How does a small protein grip a β-sheet whose greasy patches lie among long, positively charged arginines? It has to cover the nonpolar surface, accommodate the charges and offer hydrogen bonds to an exposed strand edge. That is the problem posed by this site on an actinomycete anti-sigma regulatory factor, a Ser/Thr protein kinase. Every structure and binding effect here is a computed prediction, not a measurement.

The target sequence: MTPSERSHASTGGEPAGGWHALDLVPTAPDTGKVRRWTEAVLANLHEDDLVDVLLVVTELVSNVYDHASFPARLKLRRSTDPCLVAVVTEDASPAAPRLKQSTPDSVRSRGMVIVDRLSRRWGVARQAVGKRVWAVVPCPTTS

The starting 67-residue minibinder: MNWDYKPRKLKDLPDGISLYEMTFERLDKNGDIIEYTFPVKAKNDEEIESDRKYTLYVVNWLEEGQQ

Computed backbone of the complex, before any changes:
Amino acid sequence: MTPSERSHASTGGEPAGGWHALDLVPTAPDTGKVRRWTEAVLANLHEDDLVDVLLVVTELVSNVYDHASFPARLKLRRSTDPCLVAVVTEDASPAAPRLKQSTPDSVRSRGMVIVDRLSRRWGVARQAVGKRVWAVVPCPTTS
Amino acid sequence: MNWDYKPRKLKDLPDGISLYEMTFERLDKNGDIIEYTFPVKAKNDEEIESDRKYTLYVVNWLEEGQQ
Repeated sequence: MTPSERSHASTGGEPAGGWHALDLVPTAPDTGKVRRWTEAVLANLHEDDLVDVLLVVTELVSNVYDHASFPARLKLRRSTDPCLVAVVTEDASPAAPRLKQSTPDSVRSRGMVIVDRLSRRWGVARQAVGKRVWAVVPCPTTS
Repeated sequence: MNWDYKPRKLKDLPDGISLYEMTFERLDKNGDIIEYTFPVKAKNDEEIESDRKYTLYVVNWLEEGQQ
């Protein structure tokens, strides 16, 4: 029998659609702020699962600062049955004109090894304006 | 929600596994393309189909409430 705190609600101040967002400041990366915000959004997640999510958050946010166009945001969403955490970074990737012969086929990240290892699924979403890098991290542990 | 689904094989890996780039596409409310692209490792068509079903669930969940 595992007595665990069962919560069907996220922290207060729900955004539309259940997403929580943090603006990423381009000139002053603050990993402590990102971590604290993530912990606050994911209250009551088991510590072992939270560690996995934080590793994915760290990698995706690092990717934003290394490669992305600002403005950019970190977004989180949690599901409780099944238990999943969506980690998403959005950025304002410009729609550069494209020559027919020079087009890259797809987005593949060679630096995404830890994301691939810890995520059930991950990928890139592109729209007319902007792109999202997304990962879905399982949170199977209950306490 | 109807997504077009396009597998593209990238390379063979050890142990009979292949790496694919999978693409889901649809139009948003403005008629602009939304494209999800993600890697999949699979040995056969059954694993590809199982992955497609799960990822469709995930993609629809990710699209809920986006701004």

The binder pairs its third strand with target V124 and R126 and lays its helix across the sheet. Each variant carries binder mutations made on the parent, the best design so far, and only an improvement replaces that parent.

What happens when E35→D, K41→E, W61→M and G65→N come together? Predicted binding is greatly reduced. In the helix, W61 lies against target R77, R78, S79, L84, A86 and V136, whereas methionine keeps only R77. In the strand, D35 preserves the backbone pairing and E41 gains a salt bridge to target R108, while N65 in the tail remains peripheral. No single mutation can be blamed.

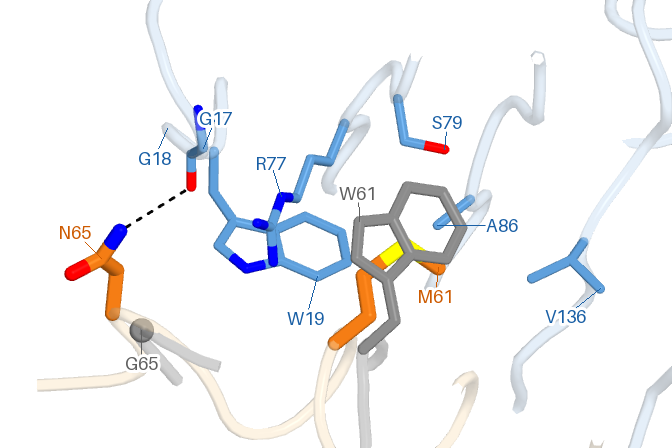
W61→M and G65→N near target W19, R77 and V136, with old side chains gray, new ones orange and target residues blue. Each close-up shows one of several predicted models, with close polar atoms joined by dashes; some don't hold up in repeat predictions, and the text doesn't count them.

What about shortening an acid just beyond the helix, with E64→D? This is predicted to destabilize the complex. Aspartate retains the salt bridge to target R77 and the backbone hydrogen bond to target W19, and even adds contacts with R77, so the contacts leave the loss unexplained.

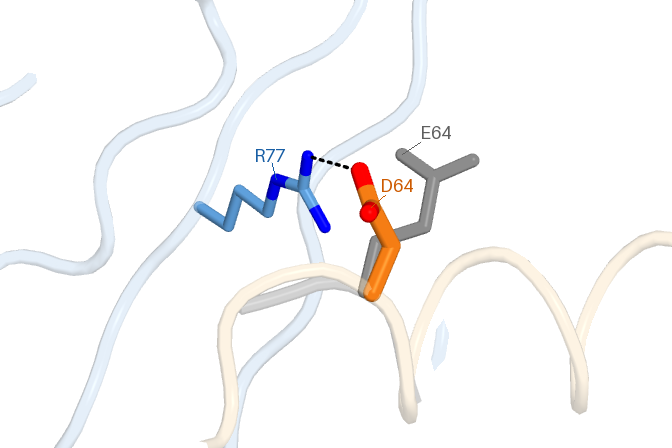
E64→D beside target R77.

How does a variant with P39→F, W61→D, Q66→K and Q67→Y fare? The combination is predicted to be severely damaging, and no reliable bound arrangement emerges. In the parent, P39 rests on target W122 and Q66 hydrogen-bonds to target K75. Disturbing these, or putting a charge on the partly nonpolar patch under W61, could contribute.

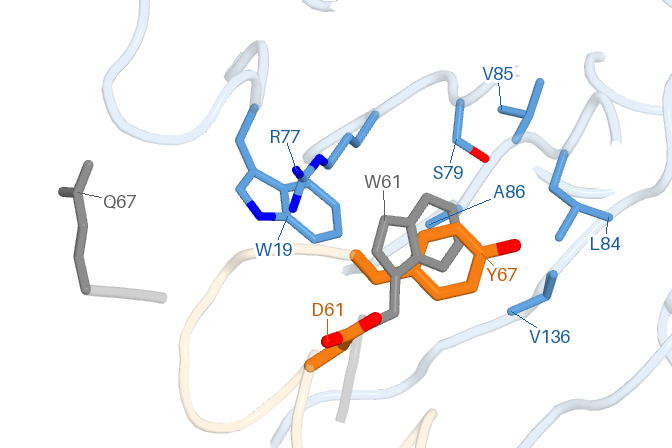
W61→D and Q67→Y with target W19, R77, L84 and V136.

And N2→D, Y54→F, T55→G and W61→M? Predicted binding is essentially unchanged. Glycine gives up the hydrogen bond from T55 to target R121, and methionine loses the broad packing of tryptophan, though its backbone still bonds to target R77. Neither lost interaction appears indispensable in this combination.

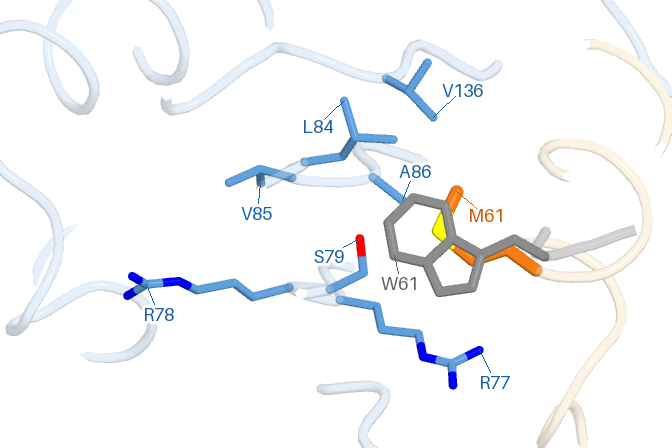
W61→M amid target R77, S79, L84, A86 and V136.

What does P39→F do alone? It is predicted to destabilize the complex strongly. Proline in the third strand sits against target W122, but phenylalanine finds no lasting partner, and binder I34 loses target Q127. The larger ring may fit poorly in this parent and shift the strand.

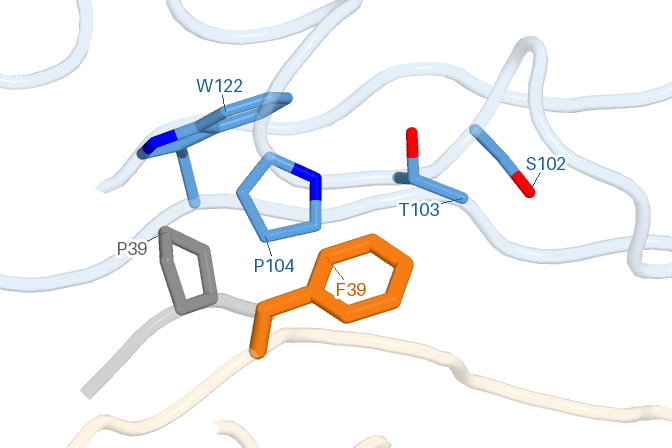
P39→F near target P104 and W122.

What follows from D51→W, Y57→I, L62→F and E64→Q, in and just after the helix? Predicted binding falls steeply, and the binder cannot be placed with confidence. The mutations remove the acids that pair with target R121 and R77 and enlarge the leucine touching target W19 and W134, but their effects cannot be separated.

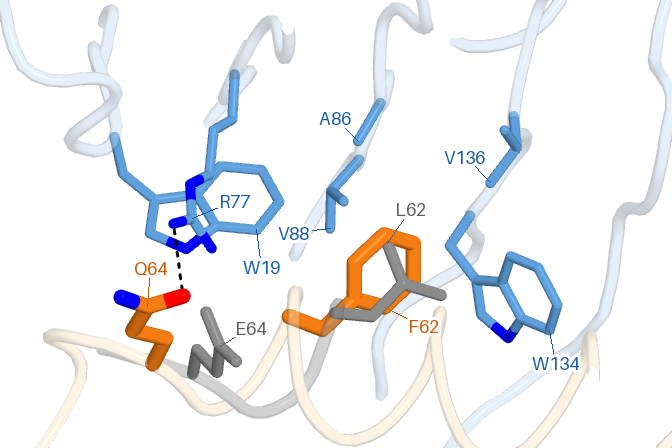
L62→F and E64→Q with target W19, R77 and W134.

Where do E35→T, P39→Y, D51→A and W61→F lead? Predicted binding is reduced. T35 keeps the backbone bond to target R126, but Y39 only grazes target W122, A51 cannot form the salt bridge to target R121, and F61 covers less of the sheet. Any of these losses may matter.

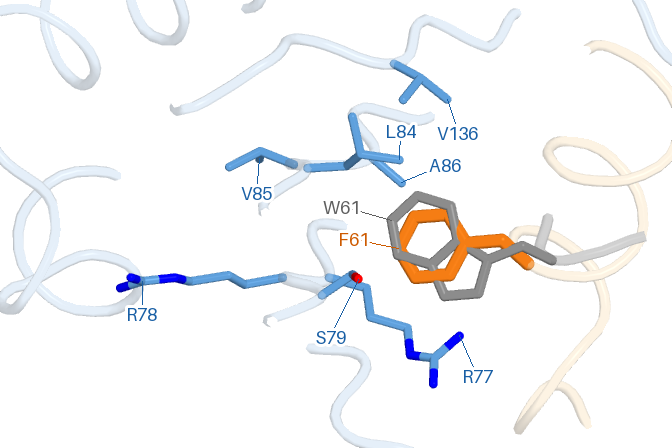
W61→F among target R77, S79 and A86.

How about Y54→L, W61→Q, E63→D and G65→M? Together they are predicted to be highly damaging. There is no dependable model of the complex, so we can only suspect the removal of two aromatic rings from the helix or the shortening of the acid that meets target R132.

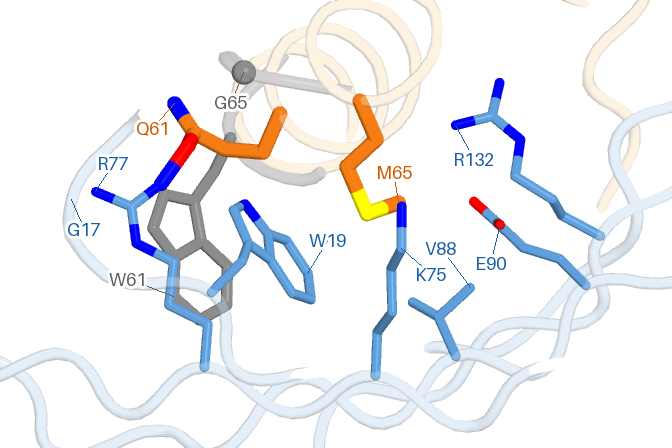
W61→Q and G65→M with target W19, K75, R77 and R132.

What is the effect of removing one hydroxyl from the helix, with Y54→F? The mutation is predicted to be tolerated, without displacing the parent. The ring stays on target R120 and trades target R121 for L84, suggesting that the hydroxyl contributes little.

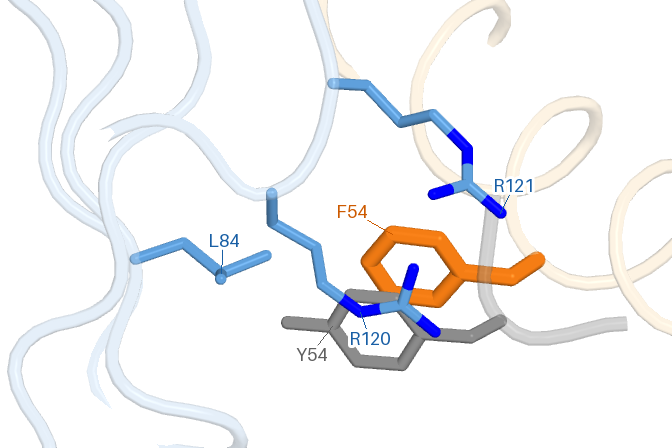
Y54→F beside target L84, R120 and R121.

What does trimming a helix side chain with L56→A bring? Predicted binding is improved, and this variant becomes the parent. Neither residue makes sustained contact with the target, so the interface offers no direct explanation. Alanine favors helices and might help this one settle, but that is conjecture.

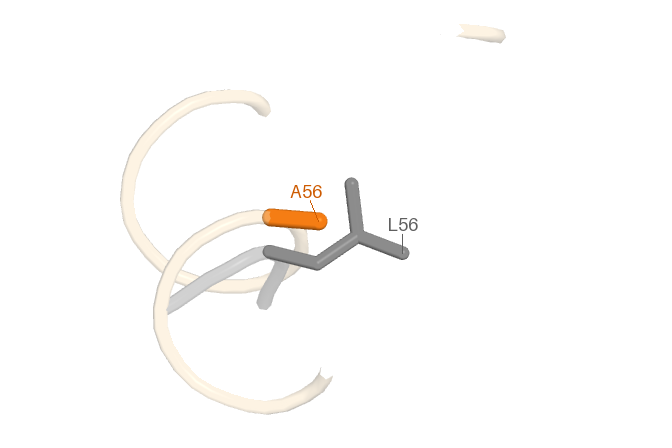
L56→A, with no target residue close enough to show.

And trimming in the third strand, with F38→V? This is predicted to be advantageous, and it joins A56 in the parent. Valine still touches target W134, while binder V58 moves from target V136 to W134. A β-branched residue suits a strand, and its smaller size may let the helix close in on that tryptophan.

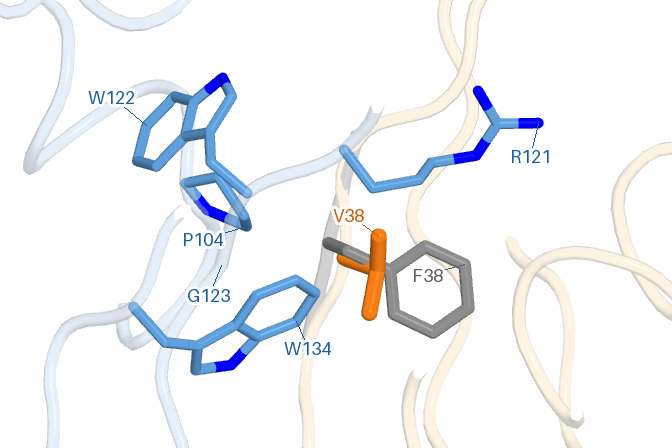
F38→V near target R121, W122 and W134.

How does this parent respond to L10→H, P39→W, Y57→W and L62→V? Predicted binding is about the same, so none is kept. W39 retains proline's contacts with target P104 and W122 and extends to G123 and V124. Binder W57 reaches target L84, while V62 loses target W19. Gains and losses may cancel, but a large ring at 39 can evidently be accommodated in some settings.

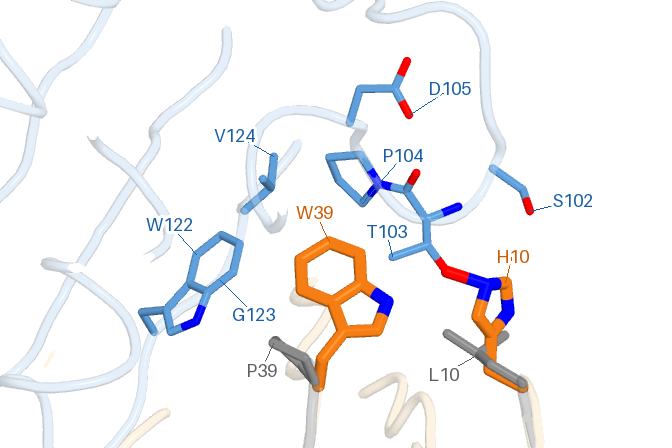
P39→W and L10→H with target T103, P104, W122 and V124.

What comes of E35→L, T37→L, P39→R and E63→Q? They are predicted to destabilize the complex greatly. The backbone pairing survives, and R39 adds a backbone bond to target W122. However, neutral Q63 loses the salt bridge to target R132, and binder D32, Y36 and Y54 lose their packing on target A128, W134 and R120. Strand pairing alone seems insufficient.

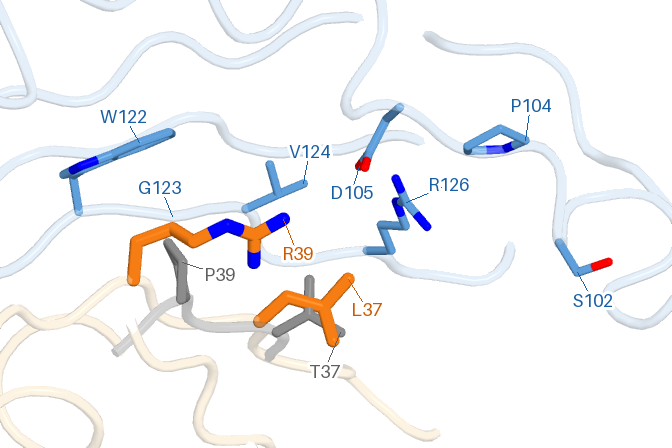
P39→R and T37→L near target P104, W122, V124 and R126.

What about E63→D alone, at the end of the helix? Predicted binding is sharply reduced. The salt bridge to target R132 persists, yet binder Y36 leaves target W134 and binder D32 leaves target A128, while new contacts form along target A125 to Q127. Reaching the arginine with a shorter acid may pull the binder out of its better seating.

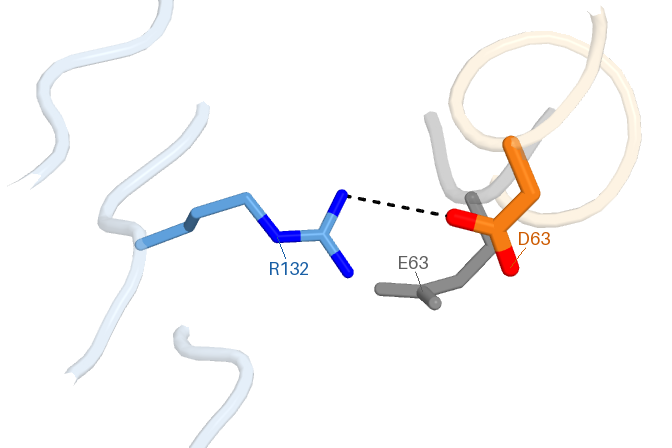
E63→D beside target R132.

How does a branched side chain fare in the strand, with P39→I? It is predicted to be damaging. Isoleucine touches target L99 instead of P104 and W122. Proline's compact ring probably fits against those two rings in a way that hydrophobicity alone does not reproduce.

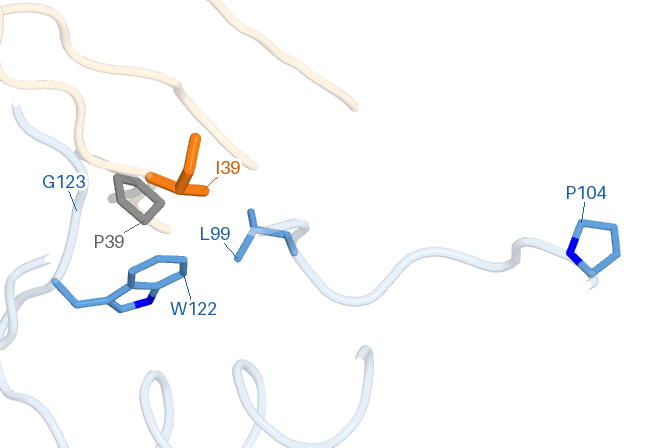
P39→I among target L99, P104 and W122.

What of swapping isomers earlier in that strand, with I33→L? Predicted binding is effectively unchanged, and the parent stays. Both side chains merely brush target R126, Q127 and A128, so their branching probably matters little.

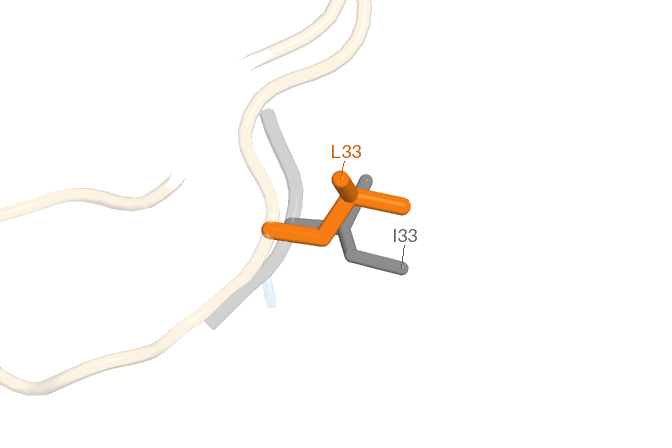
I33→L, with no target residue near enough to be drawn.

What results from D15→G, M22→F, D51→A and Y54→F? The set is predicted to stabilize the complex, and all four enter the parent. G15 in a loop and F22 in the second strand make no steady target contact. A51 gives up the salt bridge to target R121, while F54 still lies against R120 and R121. Elsewhere, binder V38, Y57 and V58 gain packing on target R121, P82 and V136, respectively. Closer packing may outweigh the lost charge pair, though no one mutation can take the credit.

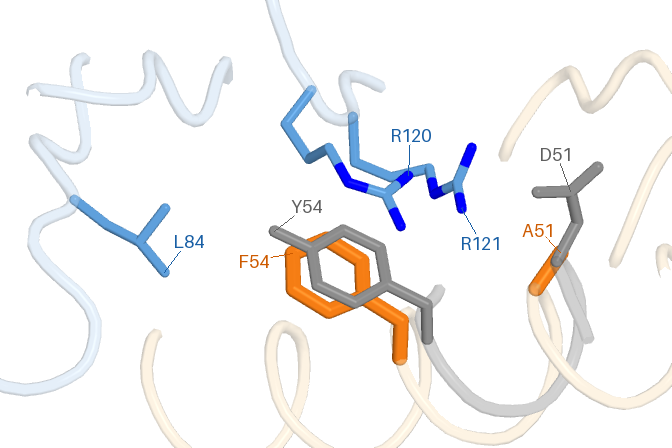
Y54→F and D51→A with target L84, R120 and R121.

What does K11→Y do in the first strand? It is predicted to be tolerated, with no gain, and is not carried forward. Lysine only skims target S102 and tyrosine finds no stable partner, consistent with a position outside the main interface.

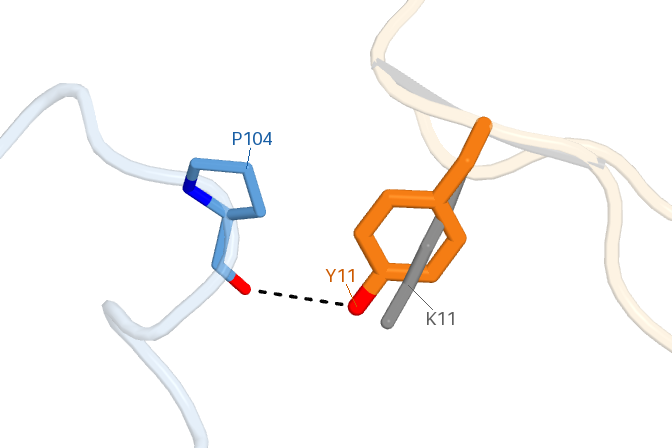
K11→Y near target P104, with the old binder overlaid on the new pose.

The best design therefore carries D15→G, M22→F, F38→V, D51→A, Y54→F and L56→A. Its predicted binding is greatly improved over the start, and its interface is modelled with confidence.

Its sequence: MNWDYKPRKLKDLPGGISLYEFTFERLDKNGDIIEYTVPVKAKNDEEIESARKFTAYVVNWLEEGQQ

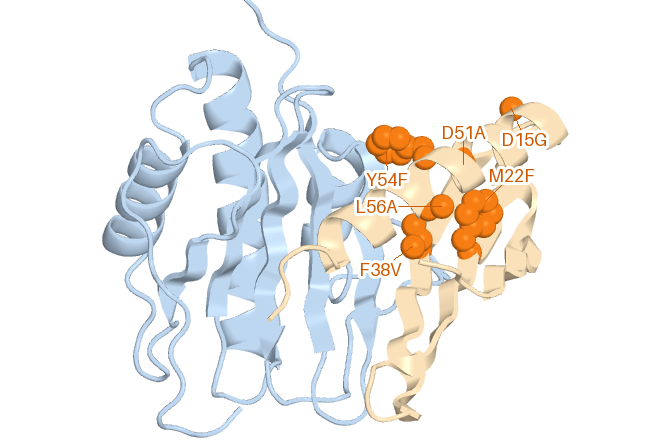
The whole final complex, with the target pale blue, the binder pale orange and side chains that differ from the start as orange spheres.

So what does this target want? The predictions favor a strand that pairs through the backbone at binder positions 35 and 37 with target R126 and V124. They favor a nonpolar cluster of binder Y36, V38, V58 and L62 around target W134, with valine preferred to phenylalanine at 38, and proline at 39 against target W122. On the helix, either phenylalanine or tyrosine serves at 54, and alanine is preferred to leucine at 56. W61 covers the patch around target L84 and A86, although methionine is tolerated there in one combination.

The predictions also favor glutamates at 63 and 64 to reach target R132 and R77, whereas the acid at 51 can be spared in the final combination. They argue against shortening either glutamate, especially E63, and against placing phenylalanine or isoleucine alone at 39.